User: This antibody Fv covers a patch of loops and neighbouring helices on a monooxygenase from Chloroflexota.

The target sequence is: MIAALVLFGNGDGMPQSDAVSRFETTAPNYRGRAGLHAKAYIYAEDGADLGGFYLWESREAAEAVYTDEWKAKAATLYGTPPDIRYFDVPVFIDNLSPTKEAR

The starting heavy (HC) and light (LC) chains are: VH: EVQLQQSGAELVKPGASVKLSCKASGYTFTTGAIHWVKQRPGRGLEWIGRIITSSGSAKYNEKFKSKATLTVDKPSSTAYMQLSSLTSEDSAVYYCARNKTIGGKGEFYWGQGTTLTVSS VL: QAVVTQESALTTSPGETVTLTCRSSTGAVGLDYLANWVQEKPDHLFTGLIGGTTNRVPGVPARFSGSLIGNKAALTITGAQTEDEAIYFCALKGSNYIVFGGGTKLTVL

What does that surface offer?

Advisor: It offers exposed backbone and acidic side chains. HC meets the target loops around Gly11, Asp12 and Asp46. LC also reaches Asp12, along with the stretch from Asp68 to Thr80. Numbering runs sequentially along each chain, and residues without HC or LC belong to the target. All structures and binding effects here are computer predictions, not measurements.

User: What does LC Ser95→Asp, in CDR-L3, do?

Advisor: It ranks lower than the start. The serine hydrogen-bonds with the Gly9 backbone and, through its own backbone, with Thr80. The variant has no reliable pose, but an acid may be unwelcome so near Asp83.

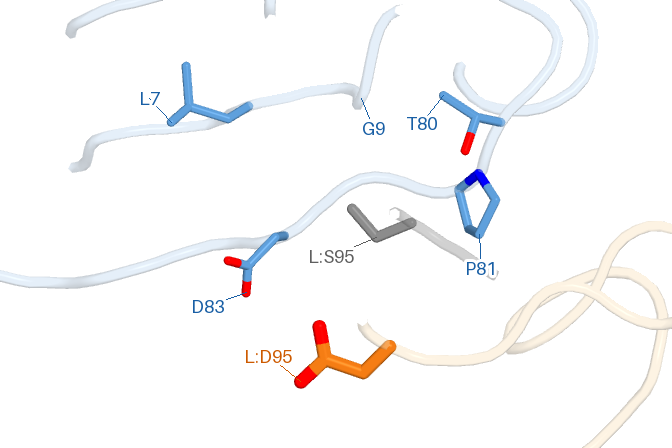
LC Ser95→Asp is overlaid on the starting pose near Gly9, Thr80 and Asp83, with the old side chain gray, the new one orange and target residues blue. These views use one predicted model apiece and draw its polar contacts as dashes; a bond that most other predictions lack is treated as absent in the text.

User: What about HC Ile52→Val, Ser57→Asn and Gly103→Ala together?

Advisor: The modelled interaction gets weaker. Originally, HC Ile52 rests against Gly47 and Ala48, HC Ser57 hydrogen-bonds to Asp46, and the HC Gly103 backbone bonds to Arg22. The new placement is uncertain, and no single swap can be blamed.

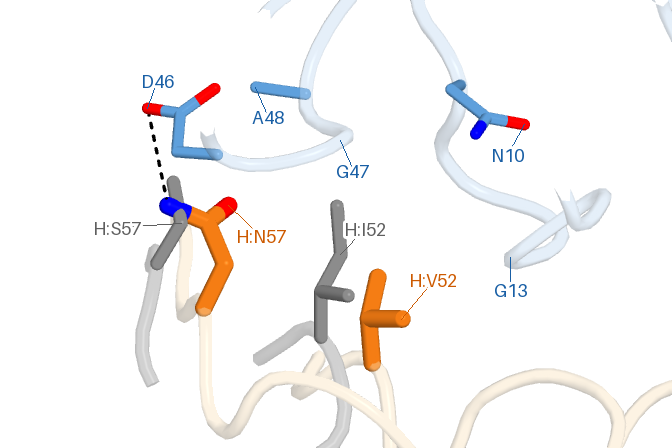
HC Ile52→Val and Ser57→Asn are shown beside Asp46, Gly47 and Ala48.

User: And HC Asn99→Tyr, in CDR-H3?

Advisor: That is a far poorer predicted binder. The asparagine lies against Asp12 and hydrogen-bonds to it. No dependable pose emerges with tyrosine, whose ring is probably too large here.

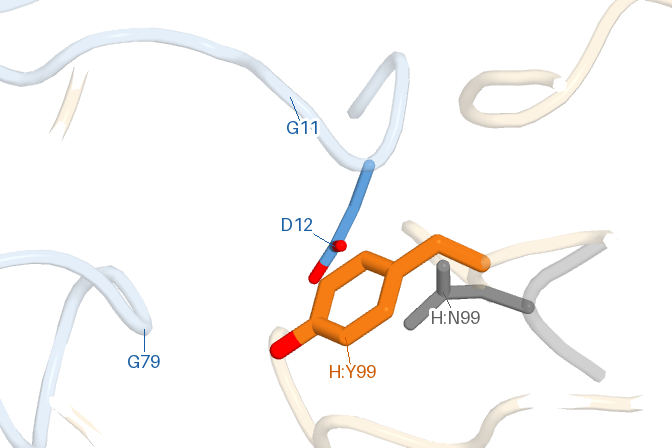
HC Asn99→Tyr is overlaid on the earlier pose near Gly11, Asp12 and Gly79.

User: How do HC Ile52→Lys, HC Ile102→His and LC Leu34→Val fare?

Advisor: They rank far lower. Each alters a greasy contact: HC Ile52 with Gly47 and Ala48, HC Ile102 with Met14 and Pro15, and LC Leu34 with Ala75 and Gly79. More polar or shorter replacements may cover these spots less well, though the pose is too uncertain to tell.

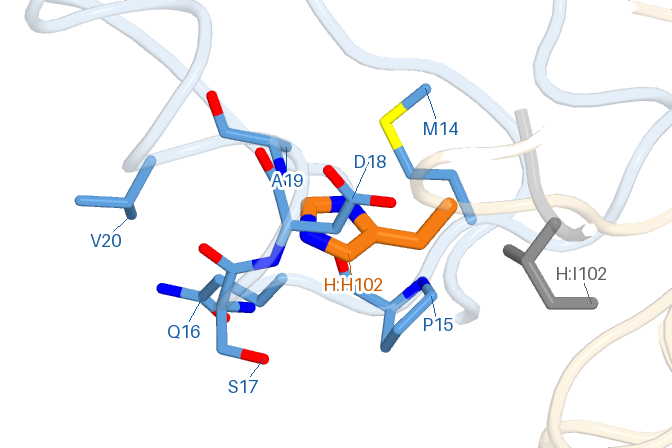
HC Ile102→His is overlaid on the earlier pose near Met14 and Pro15.

User: Suppose the swaps are HC Ala33→Val, HC Ile52→Leu and LC Leu31→Met.

Advisor: The modelled interaction becomes much weaker. HC Ala33 only grazes Gly11 through Gly13, HC Ile52 meets the Gly47 loop, and LC Leu31 leans on Asp68. All stay hydrophobic, so shape may be the problem, but there is no trustworthy pose to show where.

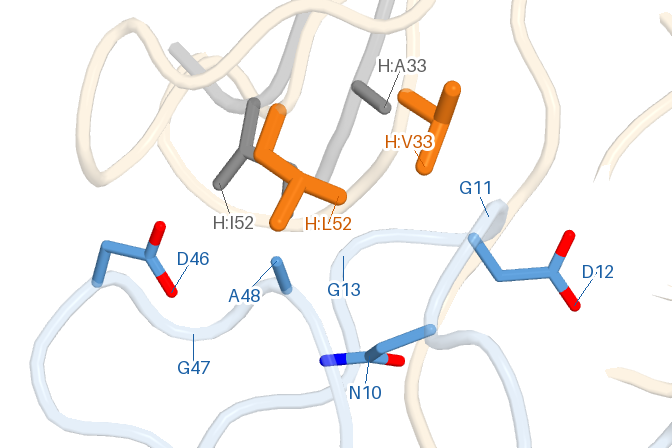
HC Ile52→Leu and Ala33→Val are overlaid on the earlier pose near Gly11, Asp12, Gly47 and Ala48.

User: What does HC Ala33→Gln do alone?

Advisor: It ranks far lower, with no settled pose. The alanine in CDR-H1 skims the Asp12 loop, and that light touch may mean there is little room for anything larger.

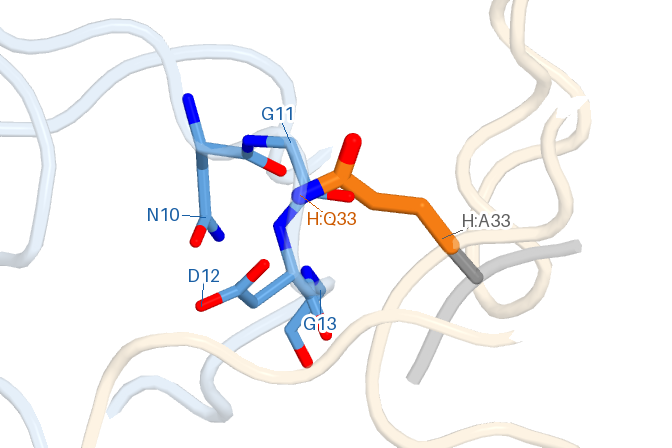
HC Ala33→Gln is overlaid on the earlier pose beside Asn10 through Gly13.

User: How about HC Ser55→Asn with LC Gly30→Leu and Ser95→Val?

Advisor: The result is a much poorer predicted binder. HC Ser55 bonds to the Asp46 backbone, LC Gly30 brushes Ala72, and LC Ser95 bonds with Gly9 and Thr80. Added bulk could crowd any of these places, but the new contacts are unresolved.

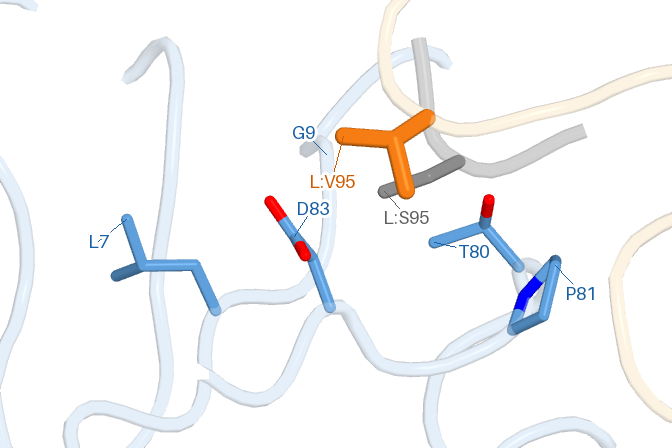
LC Ser95→Val is shown near Gly9, Thr80 and Pro81.

User: And HC Ser55→Gly, Ser57→Asp and Ile102→Thr?

Advisor: This set ranks far lower. It removes both CDR-H2 hydroxyls facing Asp46 and shrinks the side chain against Met14 and Pro15. Repulsion between HC Asp57 and Asp46 is plausible, though no firm pose confirms it.

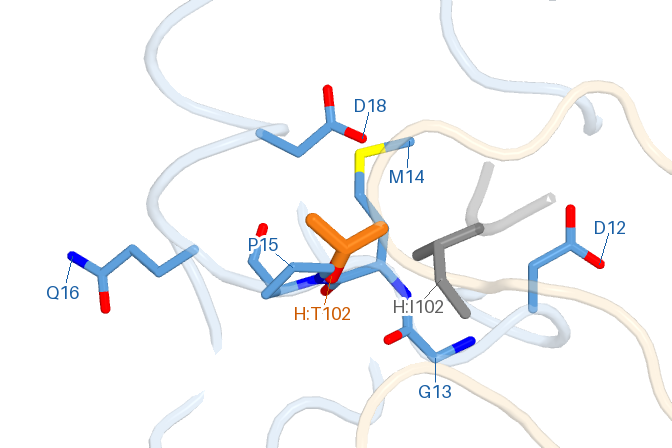
HC Ile102→Thr is overlaid on the earlier pose near Met14 and Pro15.

User: What happens with HC Lys100→Ser, in CDR-H3?

Advisor: It ranks higher and becomes the current lead. Neither residue keeps a steady hold on the target, so contacts do not explain the gain. The smaller side chain might let the CDR settle differently.

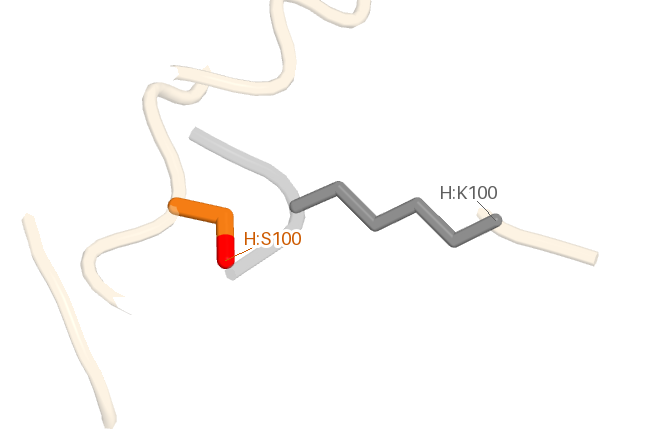
HC Lys100→Ser is shown with no target residue near enough to draw.

User: On that lead, what does HC Ser57→Lys do?

Advisor: The modelled interaction gets far weaker. The serine nestles against Asp46 and hydrogen-bonds to it, while the lysine variant finds no reliable pose. Opposite charge is not enough, perhaps because the side chain is too long.

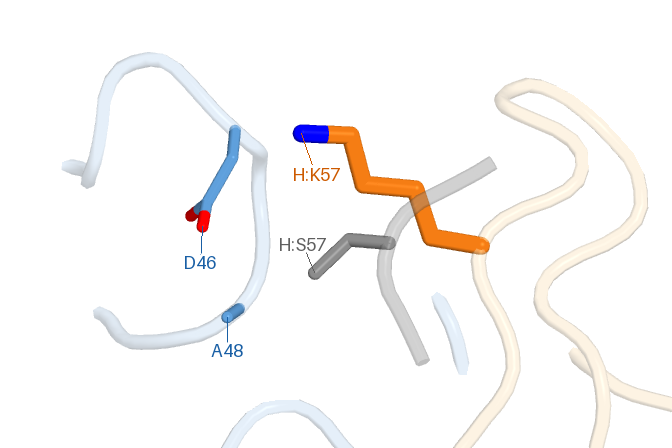
HC Ser57→Lys is shown near Asp46 and Ala48.

User: What about HC Ser57→Tyr with LC Gly30→Ser and Asp32→Glu?

Advisor: Together they rank far lower, and the placement is uncertain. The old LC residues only brush Ala72 and Pro81. A ring replacing the serine at Asp46 fits the suspicion of crowding, but this step does not isolate it.

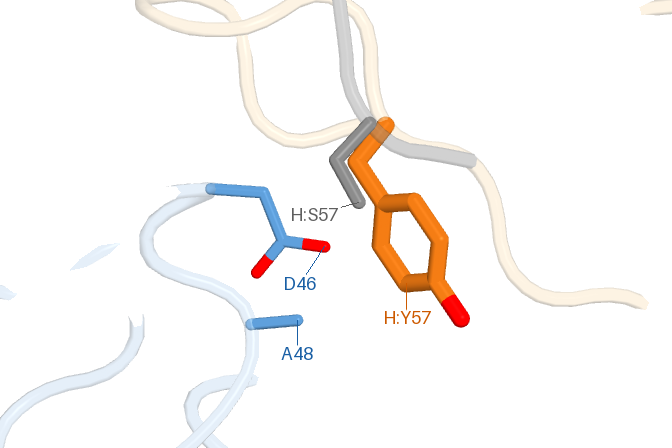
HC Ser57→Tyr is shown near Asp46 and Ala48.

User: How does LC Ser95→Glu compare?

Advisor: It is a poorer predicted binder than the current lead. The backbone bond to Thr80 survives, but the one with Gly9 goes, and the glutamate presses against Asp83. Like-charge repulsion would account for both acids tried here.

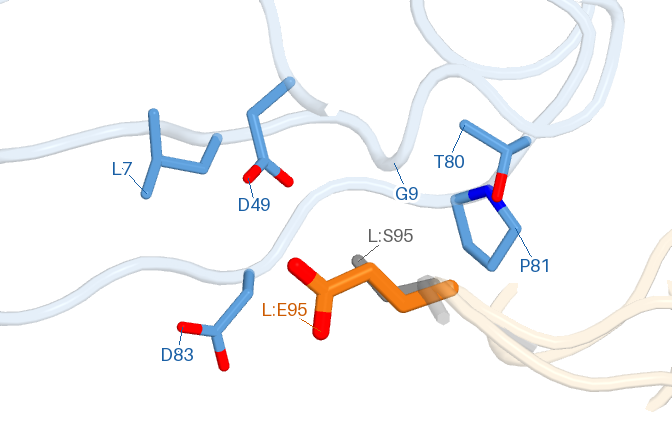
LC Ser95→Glu is shown near Gly9, Thr80 and Asp83.

User: And LC Tyr33→Met, in CDR-L1?

Advisor: That ranks lower. Both side chains merely graze Pro81, so the contacts offer no explanation. The ring may help support the antibody's own loops.

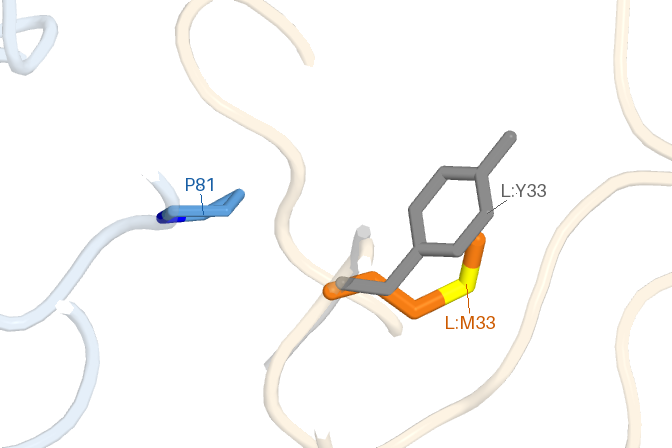
LC Tyr33→Met is shown beside Pro81.

User: What comes of HC Asn99→Thr?

Advisor: The modelled interaction gets stronger, and this becomes the current lead. Threonine still lies against Asp12, although the asparagine's hydrogen bond is gone. Given the tyrosine result, a compact fit seems to matter more than that bond.

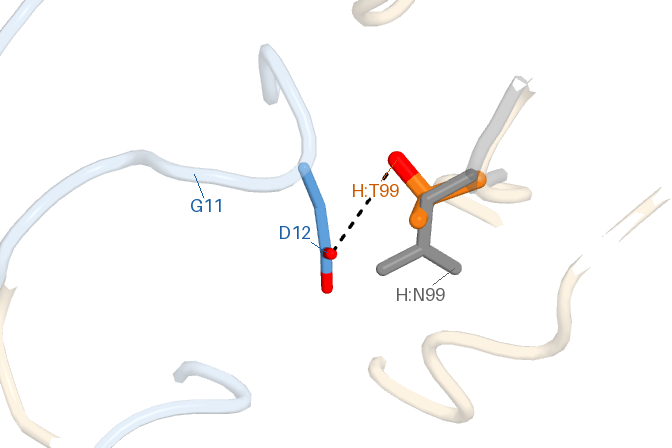
HC Asn99→Thr is shown beside Gly11 and Asp12.

User: How do HC Ser57→Ala, Thr101→Phe and Ile102→Thr do together?

Advisor: They make a better predicted binder, and all are carried forward. HC Ala57 stays against Asp46 without a hydrogen bond. HC Phe101 keeps the threonine's contact with Met14 but gives up Gly13 and a backbone bond to Arg22. HC position 102, by now without a steady contact, gains none.

Elsewhere, HC Arg50 gains bonds to the Gly9 and Ala48 backbones, and HC Lys59 to that of Ala48. Backbone bonds from HC Gly32 to Gly13 and from LC Gly94 and Ser95 to Thr80 disappear. The binder seems to reseat itself, and no one swap can take the credit.

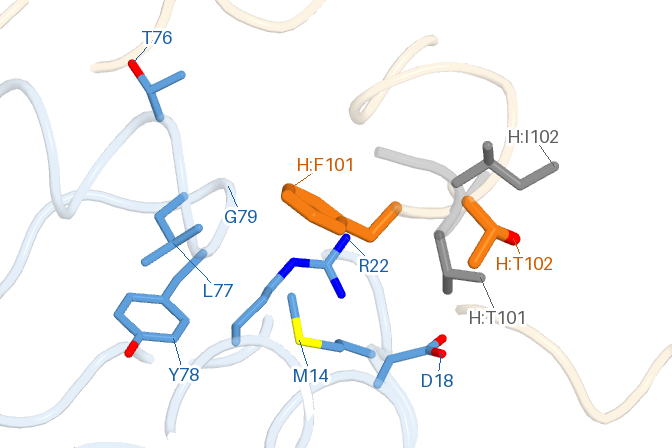
HC Thr101→Phe and Ile102→Thr are shown near Met14, Arg22, Leu77 and Tyr78.

User: What about HC Gly32→Asn, Ser100→Gly and Gly106→His?

Advisor: The combination ranks lower. HC positions 32 and 100 still just skim the Asp12 loop, and HC 106 loses its faint touch. HC Thr31 gains contact with Pro15, and HC Ala33 and Thr99 engage Asp12. However, the HC Arg50 and Lys59 bonds vanish, which may outweigh those gains.

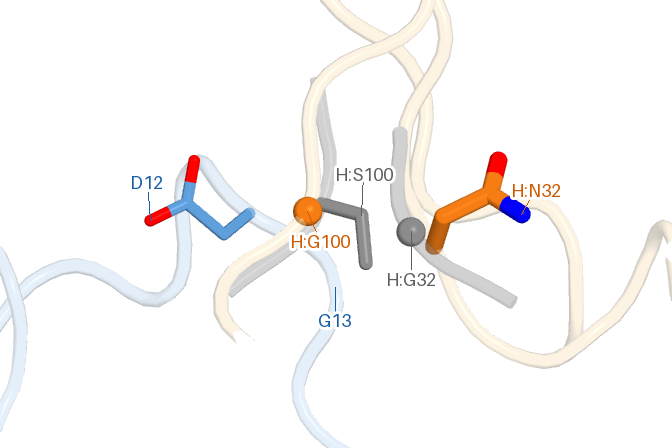
HC Gly32→Asn and Ser100→Gly are shown near Asp12 and Gly13.

User: And HC Ser55→Thr and Gly106→Ser with LC Leu31→Met?

Advisor: This ranks higher and becomes the current lead. HC Thr55 preserves the bond to the Asp46 backbone, and HC Ser106 grazes Asp12 as glycine does. The flexible LC Met31 extends along the helix from Asp68 to Lys71 and Ala72. HC Thr99 gains a bond to Asp12, and LC Lys93 one to the Gly79 backbone. Wider helix coverage may help, though the swaps are not separated.

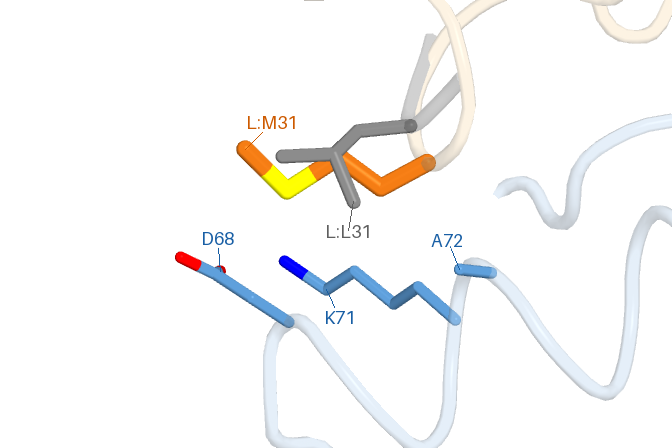
LC Leu31→Met is shown against Asp68, Lys71 and Ala72.

User: What do HC Ser100→Lys, LC Tyr33→Leu and LC Gly94→Ile give?

Advisor: They give a far weaker modelled interaction. HC position 100 loses its slight touch on Asp12, and LC 94 drifts from Thr80 and Pro81, while LC 33 still grazes Pro81. HC Ala33 and Thr99 gain contacts with Asp12, but the HC Arg50 and Lys59 bonds are lost. Restoring the lysine and removing the tyrosine both go against earlier single-swap results, so either could contribute.

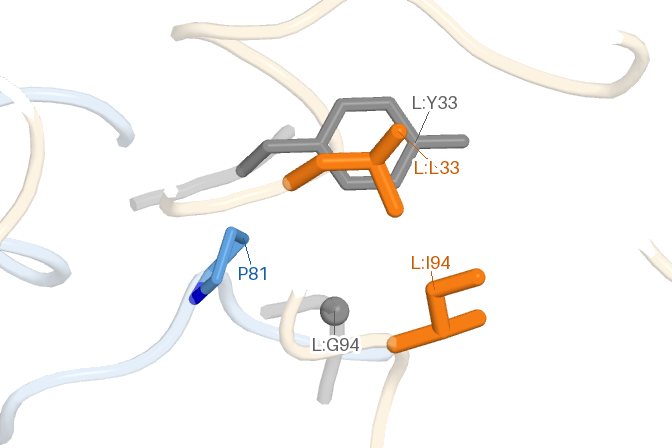
LC Tyr33→Leu and Gly94→Ile are shown near Pro81.

User: Which design is best overall?

Advisor: It is the one carrying HC Ser55→Thr, Ser57→Ala, Asn99→Thr, Lys100→Ser, Thr101→Phe, Ile102→Thr and Gly106→Ser, plus LC Leu31→Met. It ranks far higher than the start, with a confidently predicted interface.

Its sequence is: VH: EVQLQQSGAELVKPGASVKLSCKASGYTFTTGAIHWVKQRPGRGLEWIGRIITSTGAAKYNEKFKSKATLTVDKPSSTAYMQLSSLTSEDSAVYYCARTSFTGGKSEFYWGQGTTLTVSS VL: QAVVTQESALTTSPGETVTLTCRSSTGAVGMDYLANWVQEKPDHLFTGLIGGTTNRVPGVPARFSGSLIGNKAALTITGAQTEDEAIYFCALKGSNYIVFGGGTKLTVL

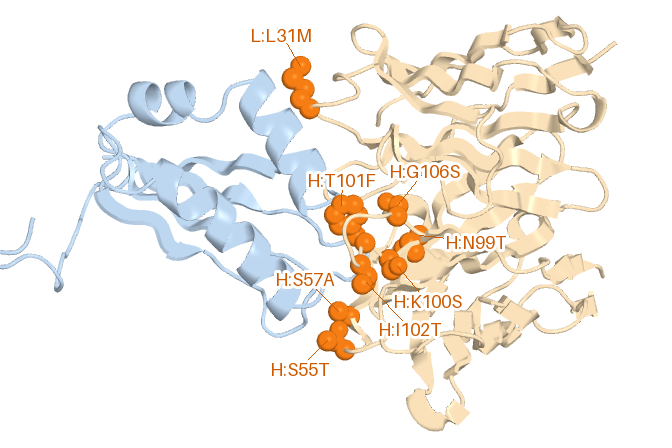
The final complex has the target in pale blue, the binder in pale orange and side chains that differ from the start as orange spheres.

User: So what does this target want from a binder?

Advisor: The predictions favor polar partners for its loops. Asp12 takes a salt bridge from LC Lys93 and a hydrogen bond from compact HC Thr99. Exposed backbone is met by HC His35 at Gly11, HC Arg50 at Gly9 and Ala48, HC Thr55 at Asp46, and LC Ser95 at Leu7, Gly9 and Pro81. HC Lys59 bonds to the Ala48 backbone and pairs with Asp49.

They also favor hydrophobic cover around those bonds. In the best design, the HC Phe101 ring lies among Asp12, Met14, Arg22 and Leu77 through Gly79. LC Met31 and Leu34 follow the helix, while HC Ile52 rests on Gly47.

The modelled preference is for small side chains at HC 33, 57, 99 and 100, and for tyrosine at LC 33. The things to avoid are bulk against the Asp12 and Asp46 loops, an acid at LC 95 near Asp83, and changes that cost the HC Arg50 and Lys59 bonds.